The target is a carrier domain-containing protein from Paenibacillus.

Target sequence: MLYLNEQVIEETVKNYVKEFDRTTNLLGVTSVRNIIYILTDLENELGFQINDSFVREIKDLTVEKLIEVIPKHLK

Starting nanobody binder, numbered sequentially along the chain: EVQLVESGGGLVQPGRSLTLSCAASGFTSGAYIMGWYRQAPGKQRELVAAIFNEATYDADSVKGRFTISRDNAKNSIYLQMNSLRPEDTALYYCALFEFVNGPYGVSVEEYWGQGTQVTVSS

The two are predicted to dock like this:
Amino acid sequence: MLYLNEQVIEETVKNYVKEFDRTTNLLGVTSVRNIIYILTDLENELGFQINDSFVREIKDLTVEKLIEVIPKHLK
Amino acid sequence: EVQLVESGGGLVQPGRSLTLSCAASGFTSGAYIMGWYRQAPGKQRELVAAIFNEATYDADSVKGRFTISRDNAKNSIYLQMNSLRPEDTALYYCALFEFVNGPYGVSVEEYWGQGTQVTVSS
Repeated sequence: MLYLNEQVIEETVKNYVKEFDRTTNLLGVTSVRNIIYILTDLENELGFQINDSFVREIKDLTVEKLIEVIPKHLK
Repeated sequence: EVQLVESGGGLVQPGRSLTLSCAASGFTSGAYIMGWYRQAPGKQRELVAAIFNEATYDADSVKGRFTISRDNAKNSIYLQMNSLRPEDTALYYCALFEFVNGPYGVSVEEYWGQGTQVTVSS
């Protein structure tokens, strides 16, 4: 399950960003609107909840941070 | 309903500085992204800078000259614009994208201010 979540996160980002690594600041490589789509797609695919707790724990918008934090917010 | 009020625009000479402010109110959640966009006559609206928590982004065209910041106590974001150039002339918009929980799941609400004009001319 853990490796499937990482793969889903990376594949979802690939729909909007062609070149990145896990430390790439997503705000710098795609539009704010696309970042919103990435997050809502991930919420739907992984079943986590975007709320104040999630937002406060995400210090930056990188794939590495998403992989770290999303599992803590699964339904 | 979220309301956004921009201020700080004006006419300035090249090389000078301006600070734009955007005061936000009416949130229904704490989950949102804010940013500054600009639109020059005859061009498409473009993202200038964005902020999410501690993460910020500046567009390549303004990198090193413009800085976005946030004051959580005042629910405000700012755009510090240094070394202004004539090509920075545009209508500058504050934008907010809020994640809102509803009875049928999460949606995203988009809010825009009315814009504040920045004109850089000698």

All structures and binding effects here are computed estimates that only experiments could confirm.

## Mutant 1

In the starting binder, our first reference, Thr56 makes a backbone hydrogen bond to target Asn25. Is Thr56Ile a predicted improvement or regression?

Neither; it performs on par, and the reference stays. Isoleucine only grazes Asn25, suggesting that this contact matters little.

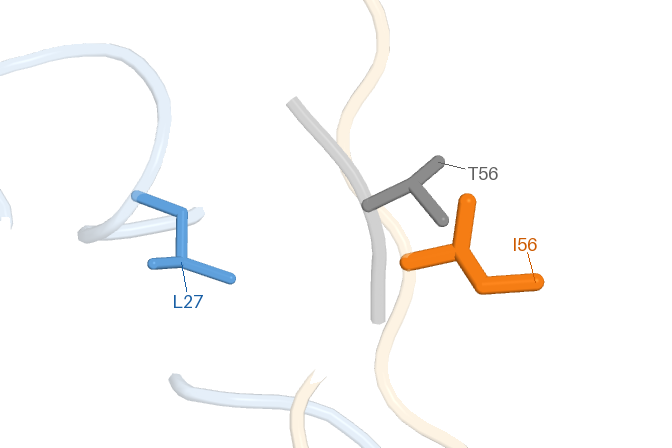
Thr56Ile near target Leu27, with the old side chain gray, the new one orange and the target blue. Each close-up shows one of several predicted models, with close polar atoms joined by dashes; the text follows the consensus of the predictions, so the two can differ.

## Mutant 2

Binder Ser29 brushes target Asp52, and binder Phe97 rests against target Val32 and Ile36. What happens to predicted binding with Ser29Gly + Phe97Tyr?

It likely stays put, and neither swap is kept. Glycine has no lasting contact, while tyrosine keeps both partners, probably because the ring is preserved. Binder Ala55 gains a backbone hydrogen bond with target Lys59.

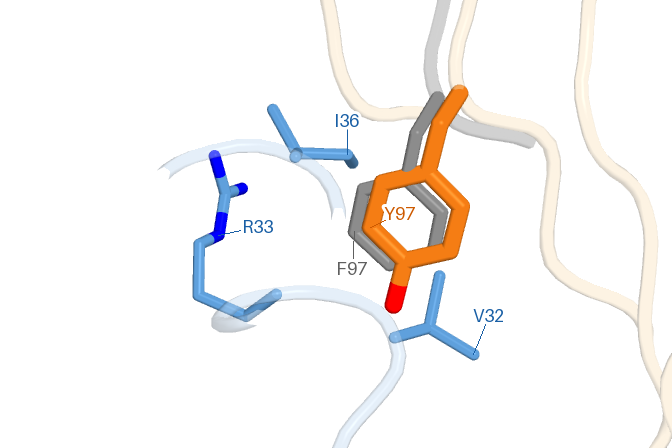
Phe97Tyr beside target Val32, Arg33 and Ile36.

## Mutant 3

Binder Ile33 touches Val32 on a target helix. Is Ile33Trp predicted to be beneficial, detrimental or neutral?

Detrimental. The binder cannot be placed reliably, so its contacts are unknown. Tryptophan may be too bulky here.

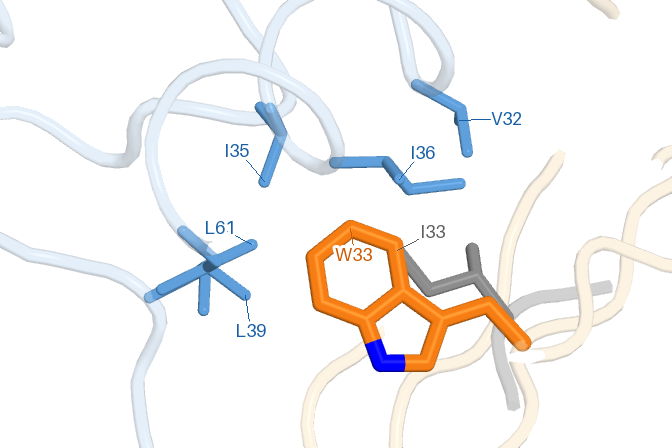
Ile33Trp among target Val32, Ile35, Ile36, Leu39 and Leu61.

## Mutant 4

Binder Ile33 and Phe97 both meet target Val32, and Phe97 also meets target Ile36. Is Ile33Tyr + Phe97Leu expected to bind worse than the reference?

No, they're comparable, and the reference stands. Leucine keeps both partners, and tyrosine touches target Leu27 and Val32. Binder Tyr32 gains target Asp52 and Val55, while binder Phe99 loses target Leu39, so the changes may balance.

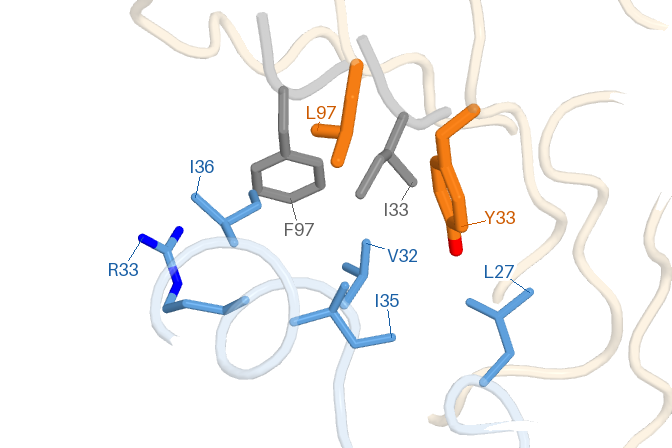
Ile33Tyr + Phe97Leu near target Leu27, Val32 and Ile36.

## Mutant 5

Binder Asn53 hydrogen-bonds to the target backbone at Val55 and Ile58, and binder Val108 touches target Ile36. Is Asn53Leu + Val108Gln modelled as harmful or helpful?

Harmful, apparently. No dependable complex emerges. Leucine's side chain cannot hydrogen-bond, and polar glutamine may suit Ile36 poorly; either could be responsible.

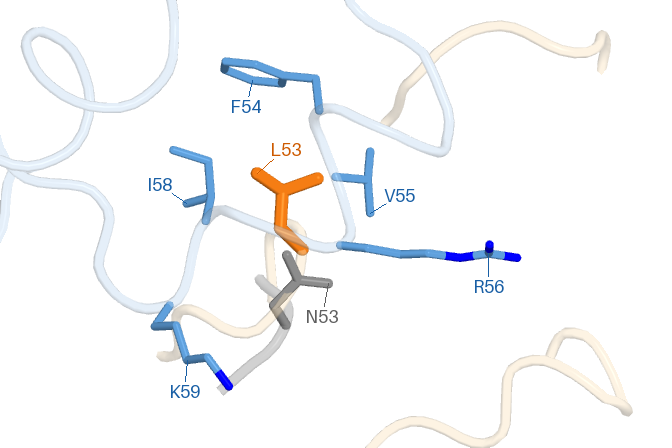
Asn53Leu beside target Val55, Arg56 and Ile58.

## Mutant 6

Binder Asn53 bonds to the target backbone, while binder Ala55 lies against target Asp60. Is Asn53Tyr + Ala55Tyr a predicted improvement or regression?

A regression. The binding geometry is uncertain, but two large rings could crowd this stretch and disrupt the hydrogen bonds.

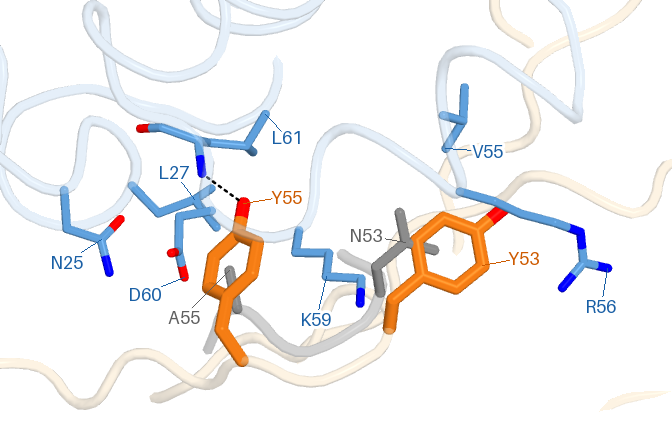
Asn53Tyr + Ala55Tyr near target Val55, Arg56, Asp60 and Leu61.

## Mutant 7

Gly30, in the binder's CDR1 loop, hardly reaches target Asp52. What happens to computed binding with Gly30Asn?

It likely stays put, and glycine remains. Asparagine leans on Asp52 and makes a backbone hydrogen bond to it, but binder Ala55 loses target Asp60, perhaps offsetting the gain.

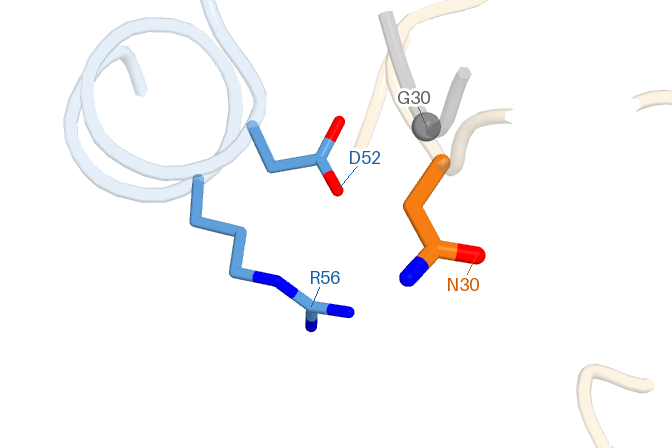
Gly30Asn near target Asp52 and Arg56.

## Mutant 8

Gly30Val replaces the same glycine beside target Asp52. Which label fits the prediction: beneficial, detrimental or neutral?

Beneficial, by a large margin, and this becomes the reference. Valine packs against target Asn51 and Asp52. Binder Ile33 gains target Leu27, Ile35 and Ile36, although binder Phe99 loses target Leu39. Branched valine may stiffen CDR1 and seat it against the hydrophobic surface.

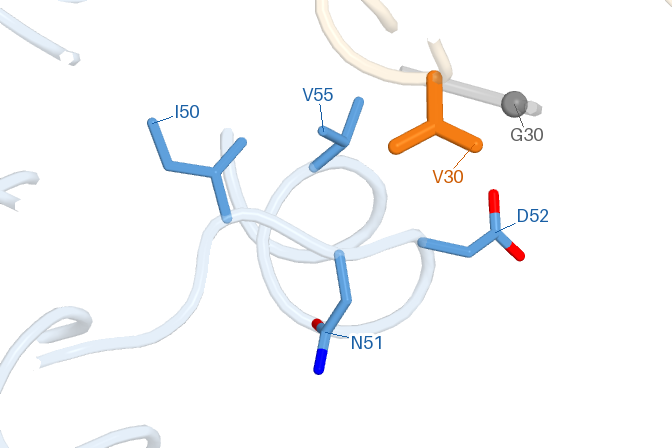
Gly30Val beside target Ile50, Asn51, Asp52 and Val55.

## Mutant 9

Binder Phe52 now contacts target Leu39, Val55, Ile58 and Leu61, and binder Asn53 bonds to the target backbone at Val55, Arg56 and Ile58. Is Phe52Met + Asn53His expected to bind worse than the reference?

Yes, far worse. Methionine loses Val55, and histidine touches Val55 and Arg56 without hydrogen bonding. Binder Ala31 gains target Ile50. The missing bonds are a plausible cause, though methionine may contribute.

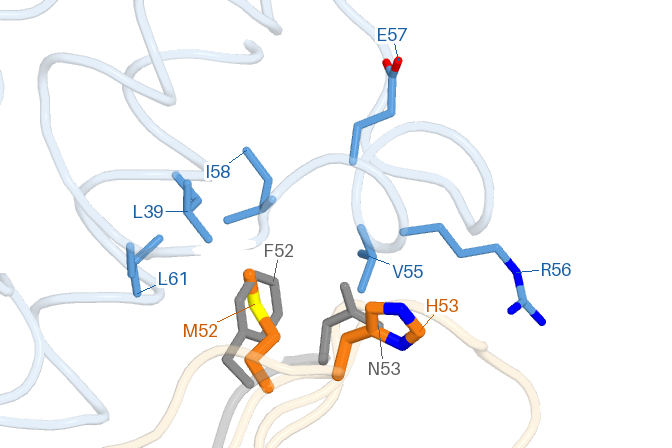
Phe52Met + Asn53His near target Leu39, Val55, Arg56 and Ile58.

## Mutant 10

Binder Ile33 touches target Leu27, Val32, Ile35 and Ile36, while binder Phe52 covers the patch around target Ile58. Is Ile33Arg + Phe52Val predicted to harm or help?

Very harmful, apparently. The binder's placement is unresolved. Putting a charge among hydrophobic residues and removing a ring could both be costly.

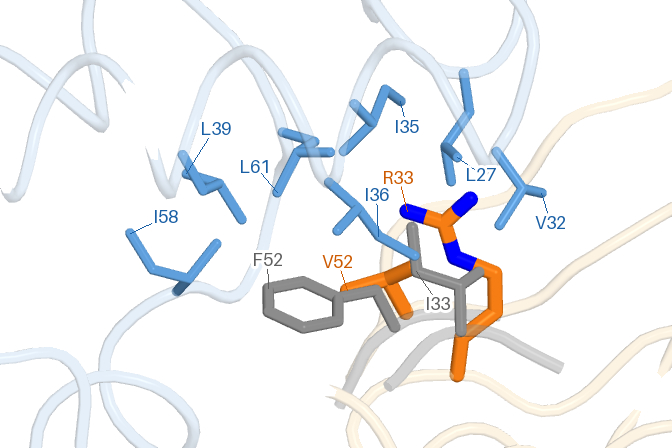
Ile33Arg + Phe52Val among target Val32, Ile36, Leu39 and Ile58.

## Mutant 11

Phe52Val alone replaces the ring that meets target Leu39, Val55, Ile58 and Leu61. In predicted binding, is this an improvement or a regression?

A large regression. Valine only skims Val55 and Ile58, and is probably too short for this patch. CDR1 also loses target Asn51, Leu27 and Ile35, while CDR3 picks up target Ile36 and Glu43.

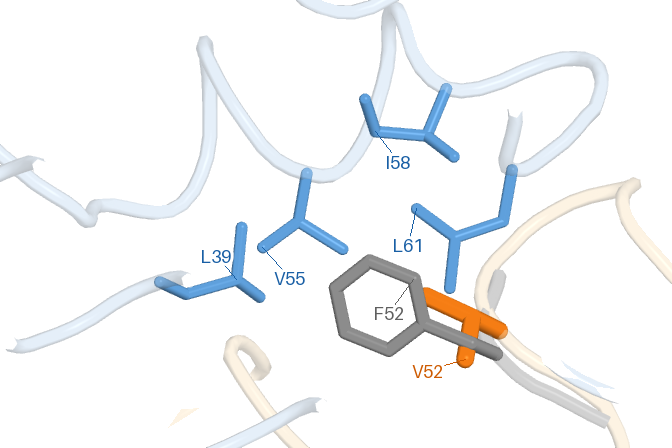
Phe52Val facing target Leu39, Val55, Ile58 and Leu61.

## Mutant 12

Binder Ile33 occupies the hydrophobic patch around target Val32, and binder Phe99 touches target Ile36, Thr40 and Ile50. What happens to modelled binding with Ile33Lys + Phe99Tyr?

It likely drops sharply. There is no trustworthy structure to inspect. Burying lysine's charge is the likelier problem, but tyrosine's hydroxyl cannot be ruled out.

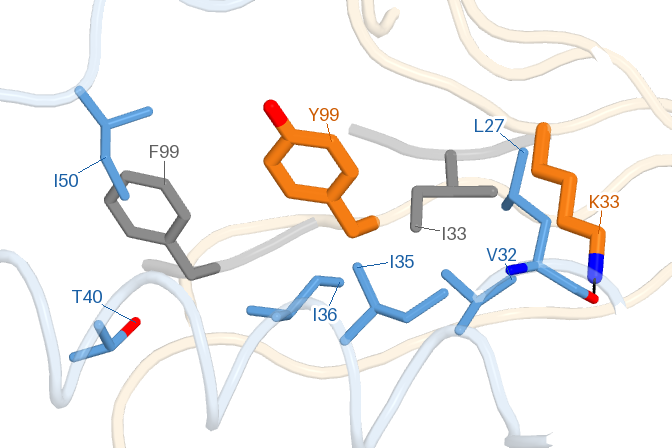
Ile33Lys + Phe99Tyr near target Val32, Ile36, Thr40 and Ile50.

## Mutant 13

Binder Glu54 and Glu110 form salt bridges with target Lys59 and Arg33, respectively. Is Glu54Ile + Glu110Gln computed to be beneficial, detrimental or neutral?

Detrimental. Isoleucine still touches Lys59, glutamine scarcely reaches Arg33, and binder Ala55 loses target Leu61. Both bridges vanish, suggesting that at least one matters.

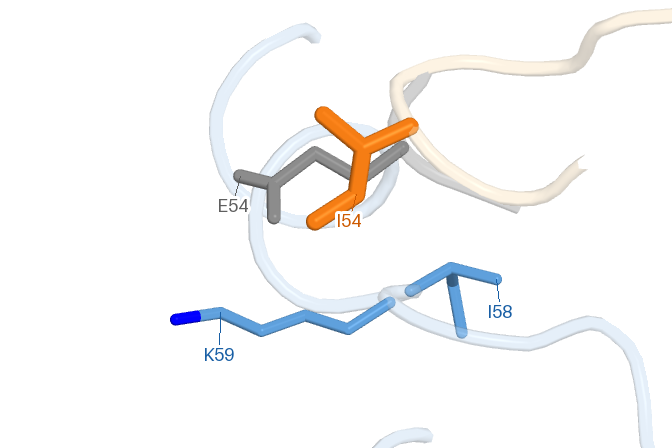
Glu54Ile beside target Ile58 and Lys59.

## Mutant 14

Binder Ala31 grazes target Ile50 and Val55, while binder Asn101 has no consistent partner. Is Ala31Leu + Asn101Arg expected to bind worse than the reference?

No, it's better, and both swaps join the reference. Leucine reaches target Ile36 and Ile50, and arginine forms a salt bridge with target Glu43. Either or both may outweigh the contacts other binder residues lose with target Leu27, Thr40 and Ile50.

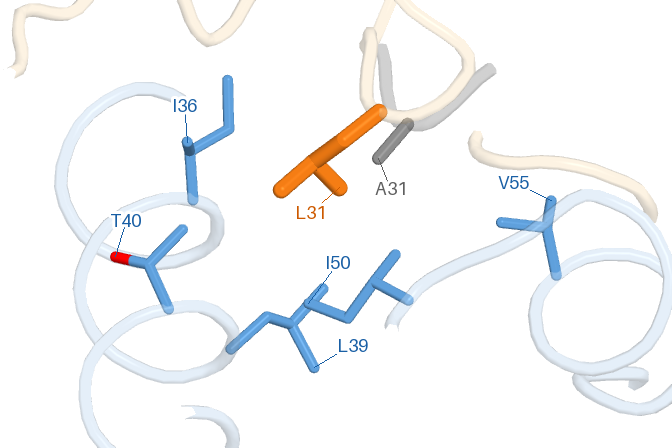
Ala31Leu among target Ile36, Leu39, Ile50 and Val55.

## Mutant 15

Binder Asn53 bonds to the target backbone at Val55, Arg56 and Ile58, and binder Ala55 touches target Asp60 and Leu61. Is Asn53Gln + Ala55Phe modelled as harmful or helpful?

Very harmful, apparently. The longer glutamine bonds only to Val55. Phenylalanine adds target Asn25 and Leu27, but despite some gains elsewhere, binder Leu31 and Ile33 lose target Ile36, and binder Phe52 loses target Leu39. The added bulk may shift the binder.

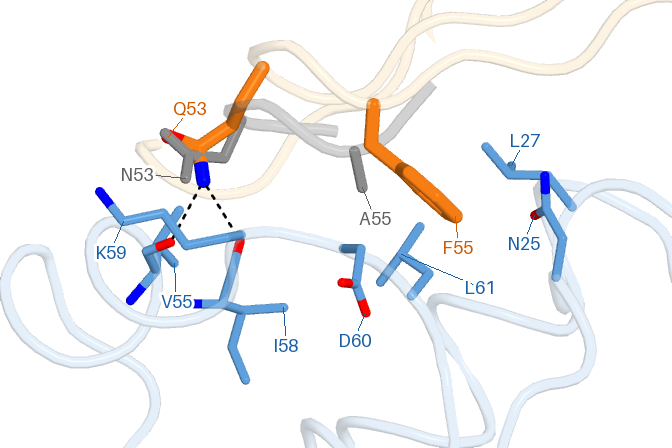
Asn53Gln + Ala55Phe near target Asn25, Leu27, Val55 and Asp60.

## Mutant 16

Binder Phe52 meets target Leu39, Val55, Ile58 and Leu61, and binder Phe99 meets target Ile36 and Thr40. Is Phe52Leu + Phe99Leu a predicted improvement or regression?

An improvement, and both swaps carry forward. Leu52 retains only Ile58, Leu99 keeps both partners, and binder Leu31 loses Ile36. Binder Glu54 gains a backbone hydrogen bond with Ile58, and binder Phe97 reaches target Arg33. Smaller side chains may let the backbones approach, though the contacts do not fully explain the gain.

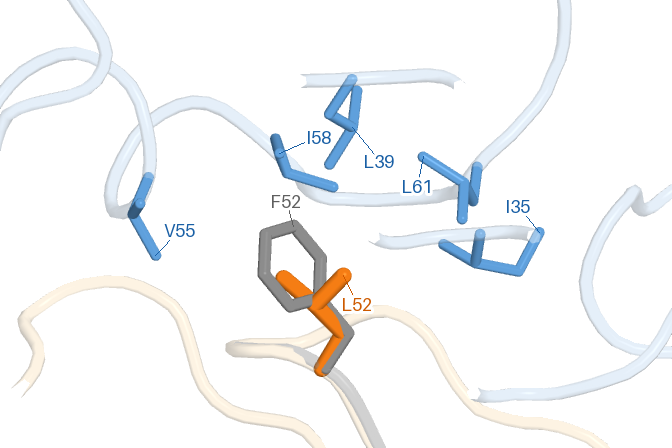
Phe52Leu facing target Leu39, Val55, Ile58 and Leu61.

## Mutant 17

Binder Asn53 still bonds to the target backbone, and binder Ala55 rests on target Asp60 and Leu61. What happens to predicted binding with Asn53Ile + Ala55Val?

It likely goes down. Isoleucine touches target Val55 without hydrogen bonding. The new valine adds target Ile58 and Lys59, but binder Leu52 and Glu54 lose their hold on Ile58. Extra packing seemingly cannot replace the lost bonds.

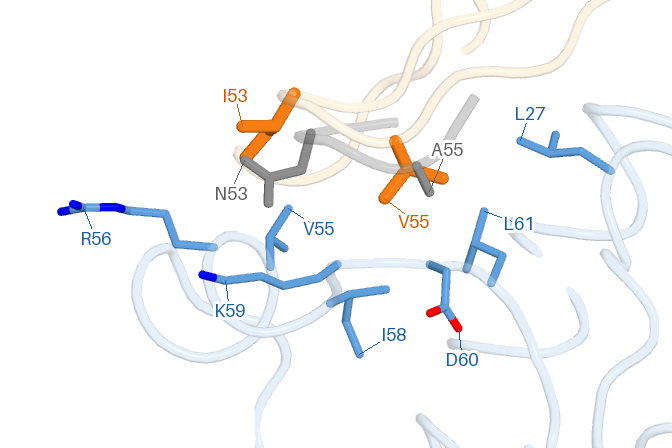
Asn53Ile + Ala55Val near target Val55, Ile58, Lys59 and Asp60.

## Mutant 18

Binder Thr56 has its backbone hydrogen bond to target Asn25. Is Thr56His predicted to be beneficial, detrimental or neutral?

Neutral, so threonine stays. The bond persists, presumably because it does not use this side chain. Binder Val108 gains a backbone hydrogen bond to target Tyr37, without evident benefit.

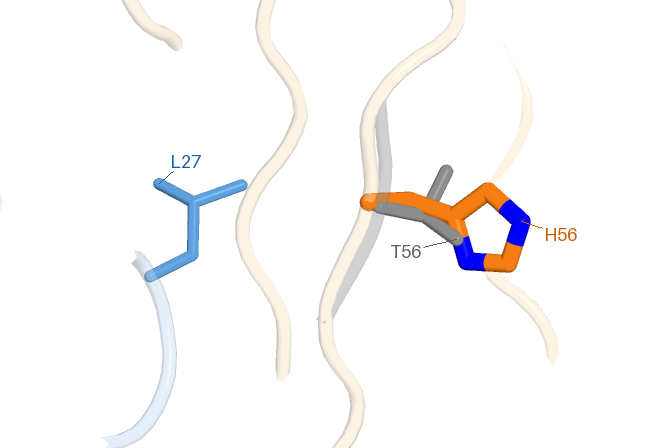
Thr56His near target Leu27.

## What the predictions favor

The best design carries Gly30Val + Ala31Leu + Phe52Leu + Phe99Leu + Asn101Arg and is predicted to bind far better than the start.

Its sequence: EVQLVESGGGLVQPGRSLTLSCAASGFTSVLYIMGWYRQAPGKQRELVAAILNEATYDADSVKGRFTISRDNAKNSIYLQMNSLRPEDTALYYCALFELVRGPYGVSVEEYWGQGTQVTVSS

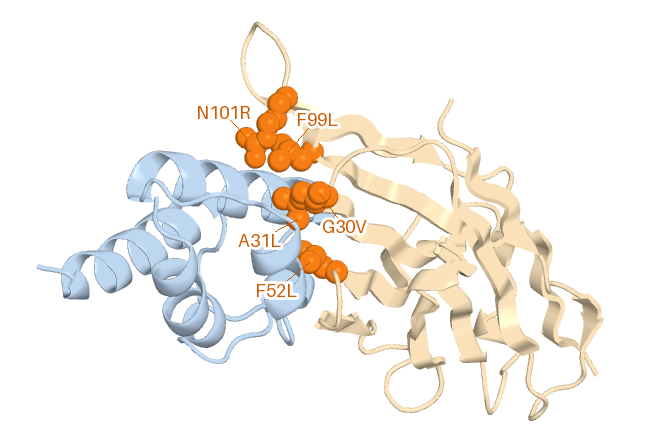
The final complex, with the target pale blue, the binder pale orange and side chains that differ from the start as orange spheres.

The predictions favor medium-sized hydrophobic side chains at binder positions 30, 31, 33, 52 and 99, covering the target's helices and the loop residues Ile50 and Ile58. Val30 has the clearest support, since the leucines arrive in paired swaps. Binder Tyr57, Phe97 and Val108 extend this packing.

They also favor binder Asn53, whose short amide bonds to the target backbone, with a small Ala55 nearby. Every mutant replacing Asn53 fares worse, although each carries a second swap. Complementary charges complete the interface: binder Glu54, Arg101 and Glu110 pair with target Lys59, Glu43 and Arg33, respectively. Binder position 56 appears tolerant.

In the binder, the predictions argue against tryptophan at 33 and valine at 52. Less directly, paired swaps warn against a positive charge at 33, bulk at 53 and 55, and neutralizing both glutamates.